The target was a putative minor capsid protein from Erysipelotrichales.

Target sequence: MLRPIPKRILADIATLKVITSINEWQKPVMQSYDLKFVHMQNTNEVRRTTDNTEVVLRSILYYDCRLSKPNLNLWVLNNQSLGNGARMSIIYQEQTYTVQTCDLVPDDTGKPHHYELGLV

Starting binder sequence: SRRLRETLLKLYFRSHRVAPRIAEKNPGRPDVKRSAFRVKEILQRFFADPRRPIEEAKRLLRRLLDAERNEDVRRMIEEILRELQ

Predicted starting complex, target first:
């Protein structure tokens, strides 16, 4: 079984915003999560979205399934927000990023190891 | 150097995506899967401890490359070594 991402690398804090529902006035209901023990990496990587478009990322947020807090299922949250018509967002160092991709990376046993959130 | 440490970190994260893909391309070959994830473990070992010299990582990767017969794993190692030059 693969070890988690080394904790010394998980040195960042970020806020995740998720649209969890739409209320009776057609306004989004938003949930915030203060993420700890994550890693923000600056990048120019190109990733393919689910609608088969290519997006140039500004950053990738790495979330370790064992060490990052709070304990979240980012796949479910991403799908919930998209189902409510909005992408999740990340606030990091007073900048707001849109979550364009949410990838679950398996370990050597096929179990979840970490998530990668592609940010623009 | 700091630059090589940053490269090692990027290679470590890239290996998380590459190793499972190699395993998927080589079904029924647990030896190939183990080799691909072994490369990833080497990267983690040397990047997790900043006191370990990167030259030791390169030496271990070259030894692994010399013994490796699977072309996907060989290509993975070769690319890593090229990036660490």

All structures and binding effects described here were inferred by computation rather than observed.

The first mutant carried F47R in helix 2 of the binder, where the phenylalanine lay against target P6 and I9 and made a backbone hydrogen bond to target R8. The model suggested that the mutation left affinity far lower than before. No reliable bound structure emerged, but a positive charge was plausibly unwelcome beside two nonpolar residues and an arginine.

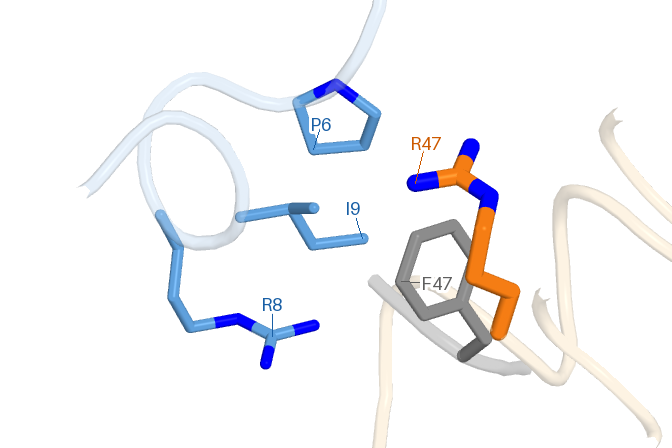
F47R is shown with target P6, R8 and I9, with the old side chain in gray, the new one in orange and target residues in blue. Here and below, any dashes link polar atoms that lie close in one sampled model; the description keeps to bonds found in a majority of the models.

F13L altered a helix 1 residue whose ring sat among target I5, I9, H39 and Y62. The complex was predicted to be much less tight than with the starting design. The mutant could not be placed on the target with confidence; leucine may have been too small to replace the ring in this nonpolar and aromatic patch.

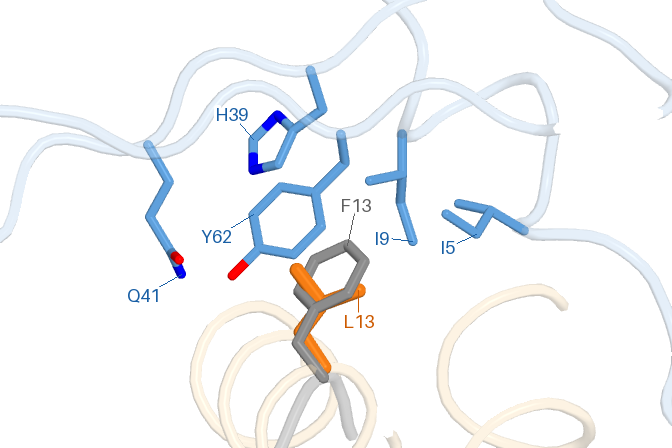
F13L is shown with target I5, I9, H39, Q41 and Y62.

R45D reversed the charge of a helix 2 residue that had no lasting contact with the target. Carrying it, the binder was predicted to bind far better than the starting design. Binder D45 formed a salt bridge with target R3, as did the nearby binder E41, while binder K10 and H16 gained contacts with target Q41 and H113, respectively. The mutation probably turned repulsion of R3 into attraction, and this mutant became the best design so far.

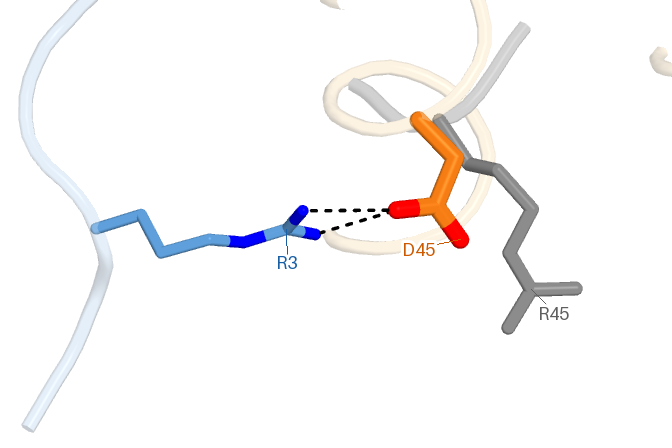
R45D is shown with target R3.

On the R45D background, F13A removed the ring that contacted target I5, I9, H39 and Y62. In the model, this appeared to impair binding severely. As with leucine, no dependable complex was obtained, which suggested that the interface relied on a large side chain filling this site.

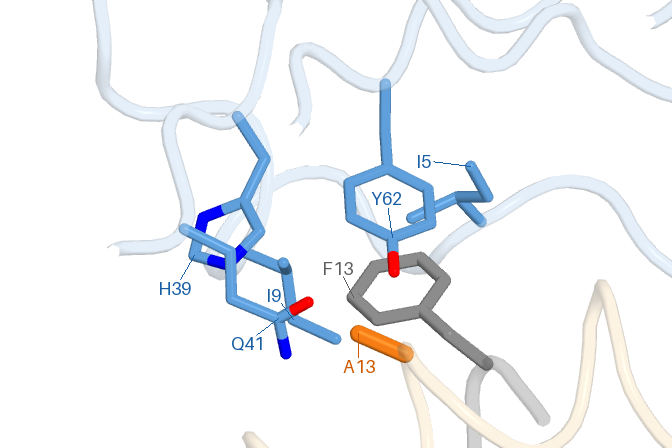
F13A is shown with target I5, I9, H39, Q41 and Y62.

R17M replaced a helix 1 arginine that formed salt bridges with target D103 and E116, touched target V105 and lay near the like-charged target R47. Predicted affinity came out far behind that of the best design so far. Methionine only grazed V105 and E116. The two salt bridges apparently outweighed any repulsion from the target arginine.

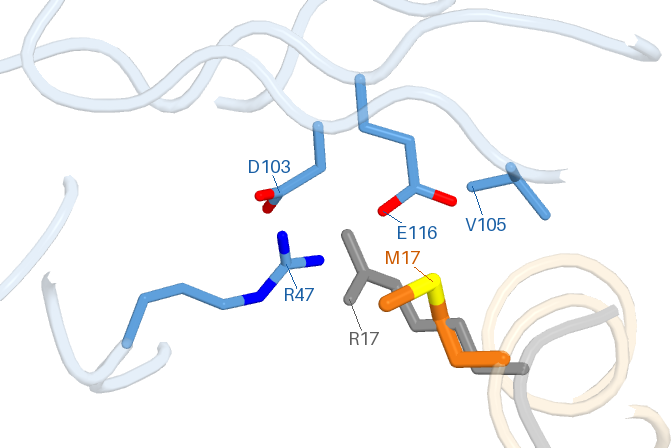
R17M is shown with target R47, D103, V105 and E116.

F47M exchanged the phenylalanine that, in this background, touched target I9 and bonded through its backbone to target R8. The model expected binding to hold roughly steady, and the mutation was not kept. Methionine preserved the hydrogen bond and lost the I9 contact. New contacts from binder E41 to target L2 and R3, and from binder A48 to target P6, may have compensated.

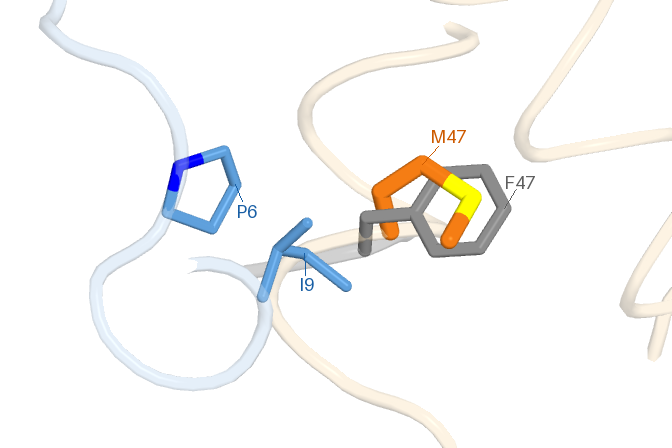
F47M is shown with target P6 and I9.

E41I removed the helix 2 glutamate that paired with target R3. The model suggested that this left affinity much lower than before. Isoleucine made only marginal contact with target L2, so the likely cost was the loss of one of the acidic partners of R3.

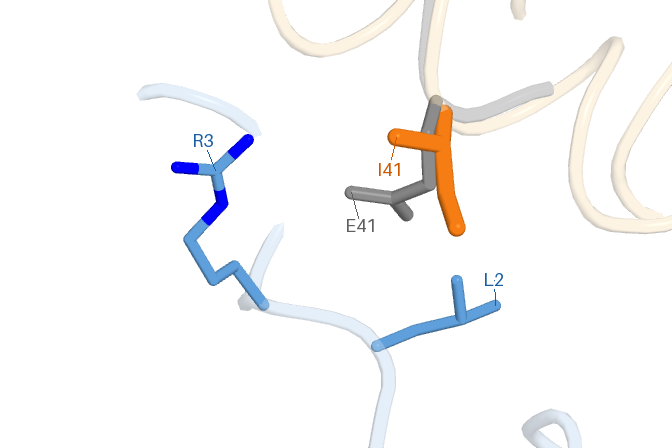
E41I is shown with target L2 and R3.

K10S shortened a helix 1 side chain that rested on target Q41. The modelled complex was much less tight than that of the best design so far. Serine scarcely reached Q41, and binder H16 lost its contact with target H113. The long lysine may have helped to seat this helix.

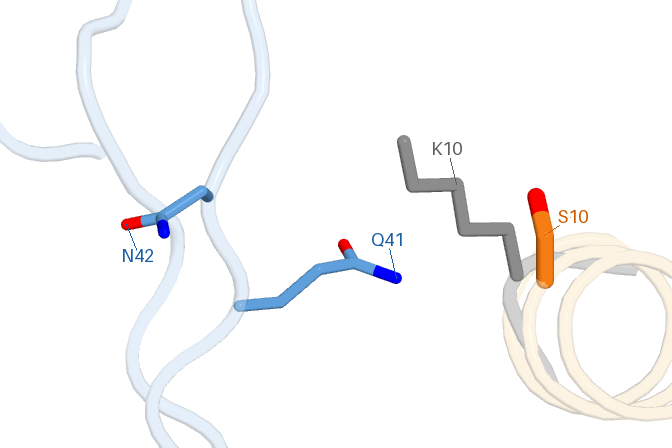
K10S is shown with target Q41 and N42.

L9E put a charge in place of the helix 1 leucine that lay against target I9. With this mutation, the binder was predicted to bind worse than the best design so far. Glutamate hydrogen-bonded to target H39 and Q41 but gave up the I9 contact, and binder K10, F13 and K33 lost packing against target Q41, I9 and D108, respectively. The new polar bonds apparently did not repay those losses.

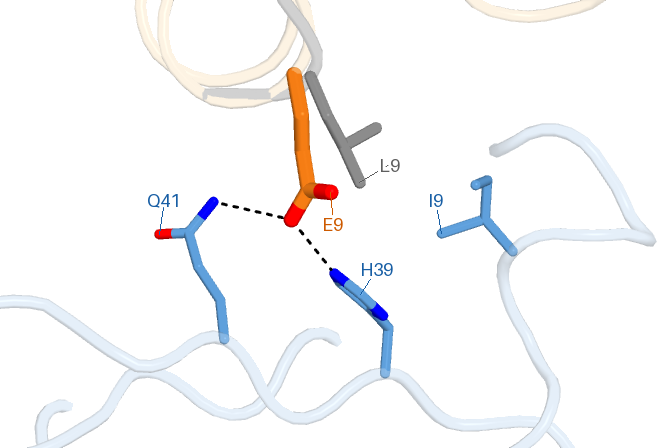
L9E is shown with target I9, H39 and Q41.

A48I enlarged a helix 2 residue that only brushed target P6 and R8. When modelled, it appeared to impair binding greatly. The isoleucine contacted P6 and made a backbone hydrogen bond to R8, while binder P50 lost its contact with R8. The contacts, which were mostly gains, did not explain the result, although space here may have been limited.

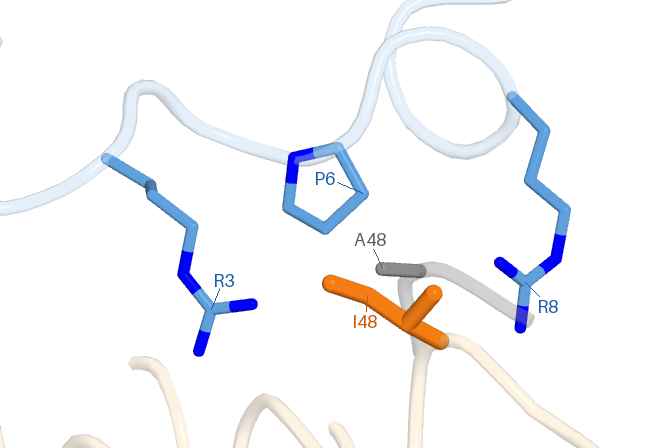
A48I is shown with target R3, P6 and R8.

Q44V replaced a helix 2 glutamine that lay against target R3 and P6 and hydrogen-bonded to the backbone of target P4. Computed affinity fell far short of that of the best design so far. Valine retained only a faint contact with R3, probably because it lacked both the reach and the amide needed to engage this loop.

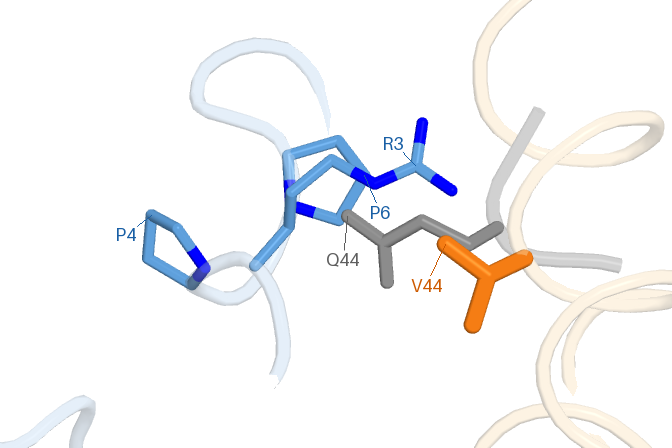
Q44V is shown with target R3, P4 and P6.

K10E reversed the charge of the binder lysine that contacted target Q41. The model expected binding to fall sharply. Glutamate, like serine, hardly met Q41. Both mutants lost the packing and the positive charge together, so either loss could have contributed.

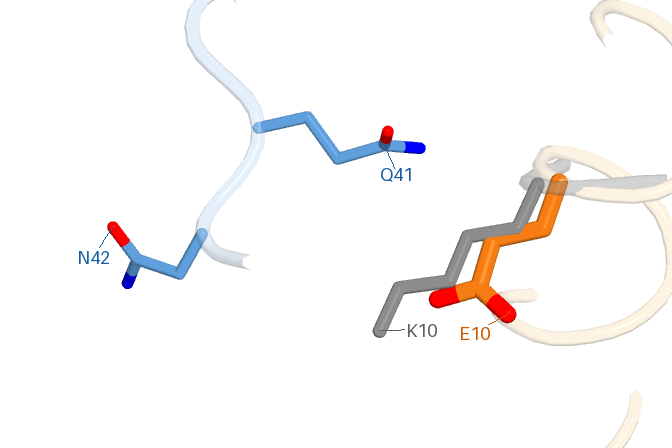
K10E is shown with target Q41 and N42.

K10R changed the same lysine beside target Q41 while keeping its charge. The model suggested lower affinity than before, although the drop was smaller than with serine or glutamate. Arginine also made little contact with Q41. Positive charge thus seemed to help, with lysine fitting best among the residues tried.

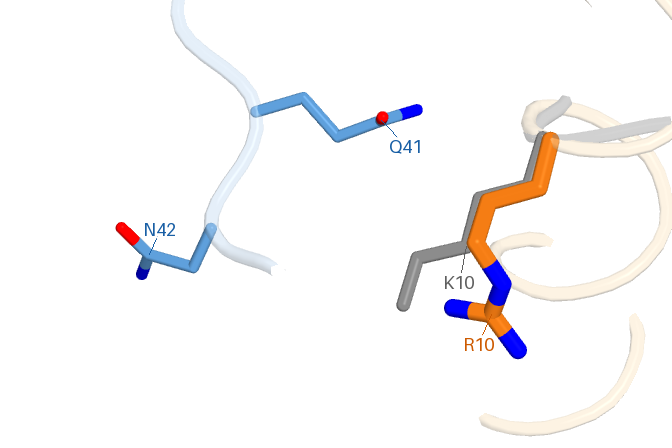
K10R is shown with target Q41 and N42.

F47V placed a small branched side chain where the binder phenylalanine touched target I9 and made a backbone hydrogen bond to target R8. The complex was predicted to be tighter than that of the best design so far. Valine kept both interactions, binder A48 settled against target P6, and binder E41 gained a backbone hydrogen bond to target R3. Methionine had allowed similar gains but lost I9, so valine may have let helix 2 sit closer without that sacrifice. R45D/F47V became the best design so far.

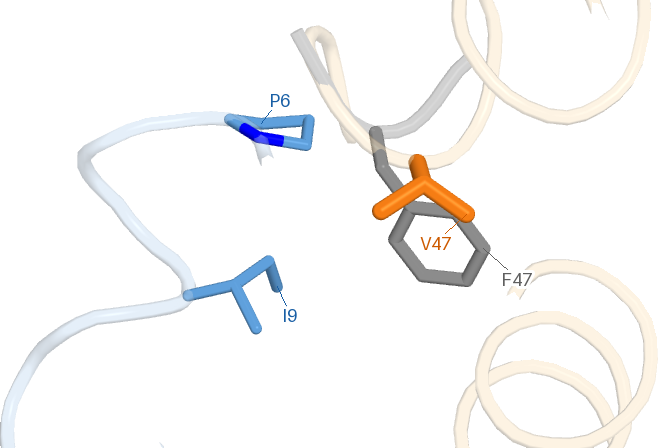
F47V is shown with target P6 and I9.

On the R45D/F47V background, A48L enlarged the alanine that now rested on target P6. Carrying it, the binder was expected to bind far worse. Leucine still touched P6, but binder E41 lost its backbone hydrogen bond to target R3. Together with A48I, this suggested that extra bulk here disturbed the seating of helix 2.

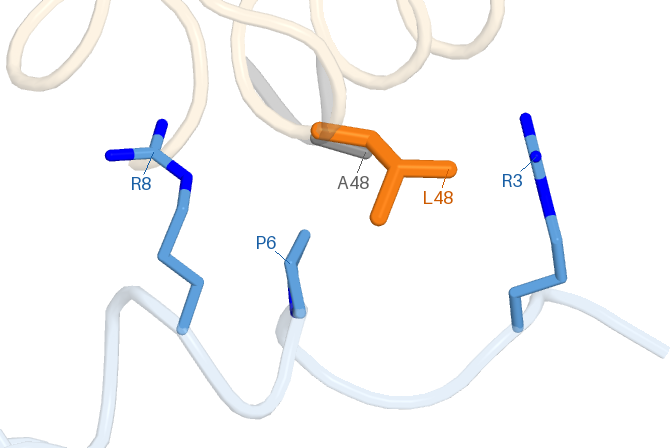
A48L is shown with target R3, P6 and R8.

F13K put a flexible, charged side chain in place of the ring among target I5, I9, H39 and Y62. In the model, it appeared to weaken binding greatly. Lysine hydrogen-bonded to target H39 and Q41 and still touched Y62, but no longer met I5 or I9. Binder K10 and H16 also lost their respective contacts with target Q41 and H113. Polar bonds again seemed a poor substitute for nonpolar packing.

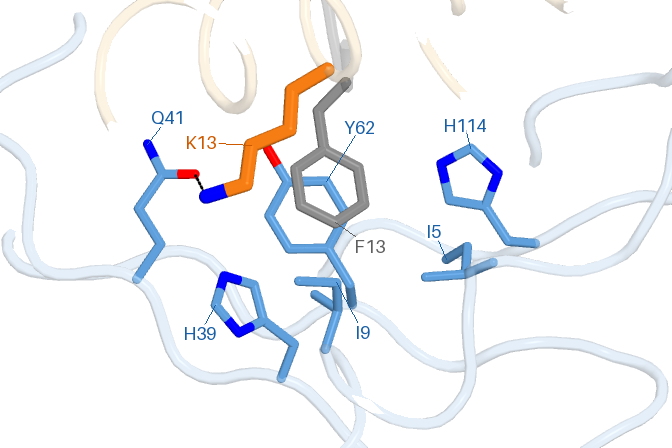
F13K is shown with target I5, I9, H39, Q41, Y62 and H114.

L9I swapped the binder leucine, now touching target I9 and H39, for its isomer. Predicted affinity came out about even with that of the best design so far, and leucine was retained. Isoleucine made the same contacts, suggesting that nonpolar character mattered more here than branching.

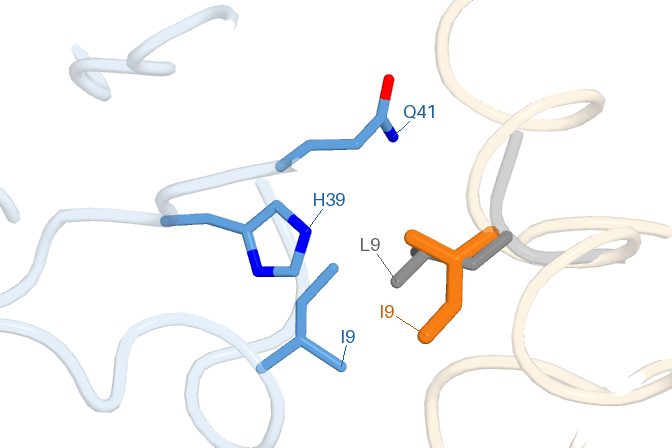
L9I is shown with target I9, H39 and Q41.

H16Y enlarged a helix 1 ring that lay against target H113 and H114. The model expected binding to stay about the same, and the mutation was not carried forward. Tyrosine kept both contacts and also reached target L2 and V105. The contacts did not reveal why this wider coverage brought no benefit.

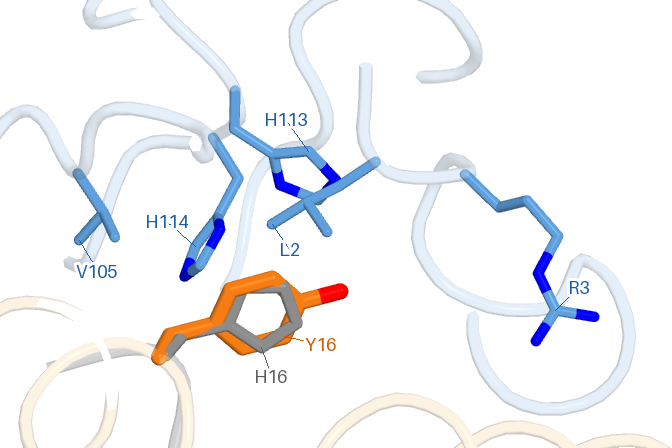
H16Y is shown with target L2, R3, V105, H113 and H114.

The best design overall was R45D/F47V, which had a confidently modelled interface and was predicted to bind far better than the starting design.

Final binder sequence: SRRLRETLLKLYFRSHRVAPRIAEKNPGRPDVKRSAFRVKEILQDFVADPRRPIEEAKRLLRRLLDAERNEDVRRMIEEILRELQ

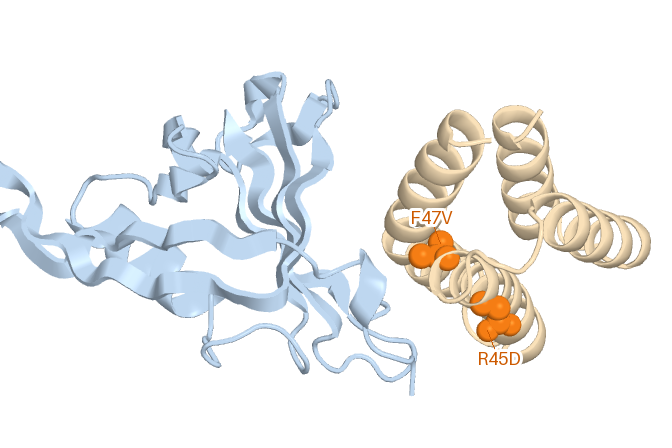
The final complex is shown with the target in pale blue, the binder in pale orange and the side chains changed by R45D/F47V as orange spheres.

The predictions favored a binder that covered the nonpolar surface around target I5, P6 and I9 and matched the charges nearby. On binder helix 1, this meant phenylalanine at position 13 against target I5, I9, H39 and Y62, and leucine or isoleucine at 9. It also meant lysine at 10 against target Q41, and arginine at 17 to pair with target D103 and E116, while histidine and tyrosine served about equally at 16. On binder helix 2, the predictions favored acidic residues at 41 and 45 around target R3, glutamine at 44 to bond with the backbone of target P4, a compact nonpolar residue such as valine at 47, and alanine at 48.

The predictions disfavored arginine at binder positions 45 and 47, bulky residues at 48, smaller or charged residues at 13, and glutamate at 9. They also went against every replacement tried for the lysine at 10, and against nonpolar substitutes at 17, 41 and 44. Additional contacts or hydrogen bonds alone were not a reliable sign of better predicted binding.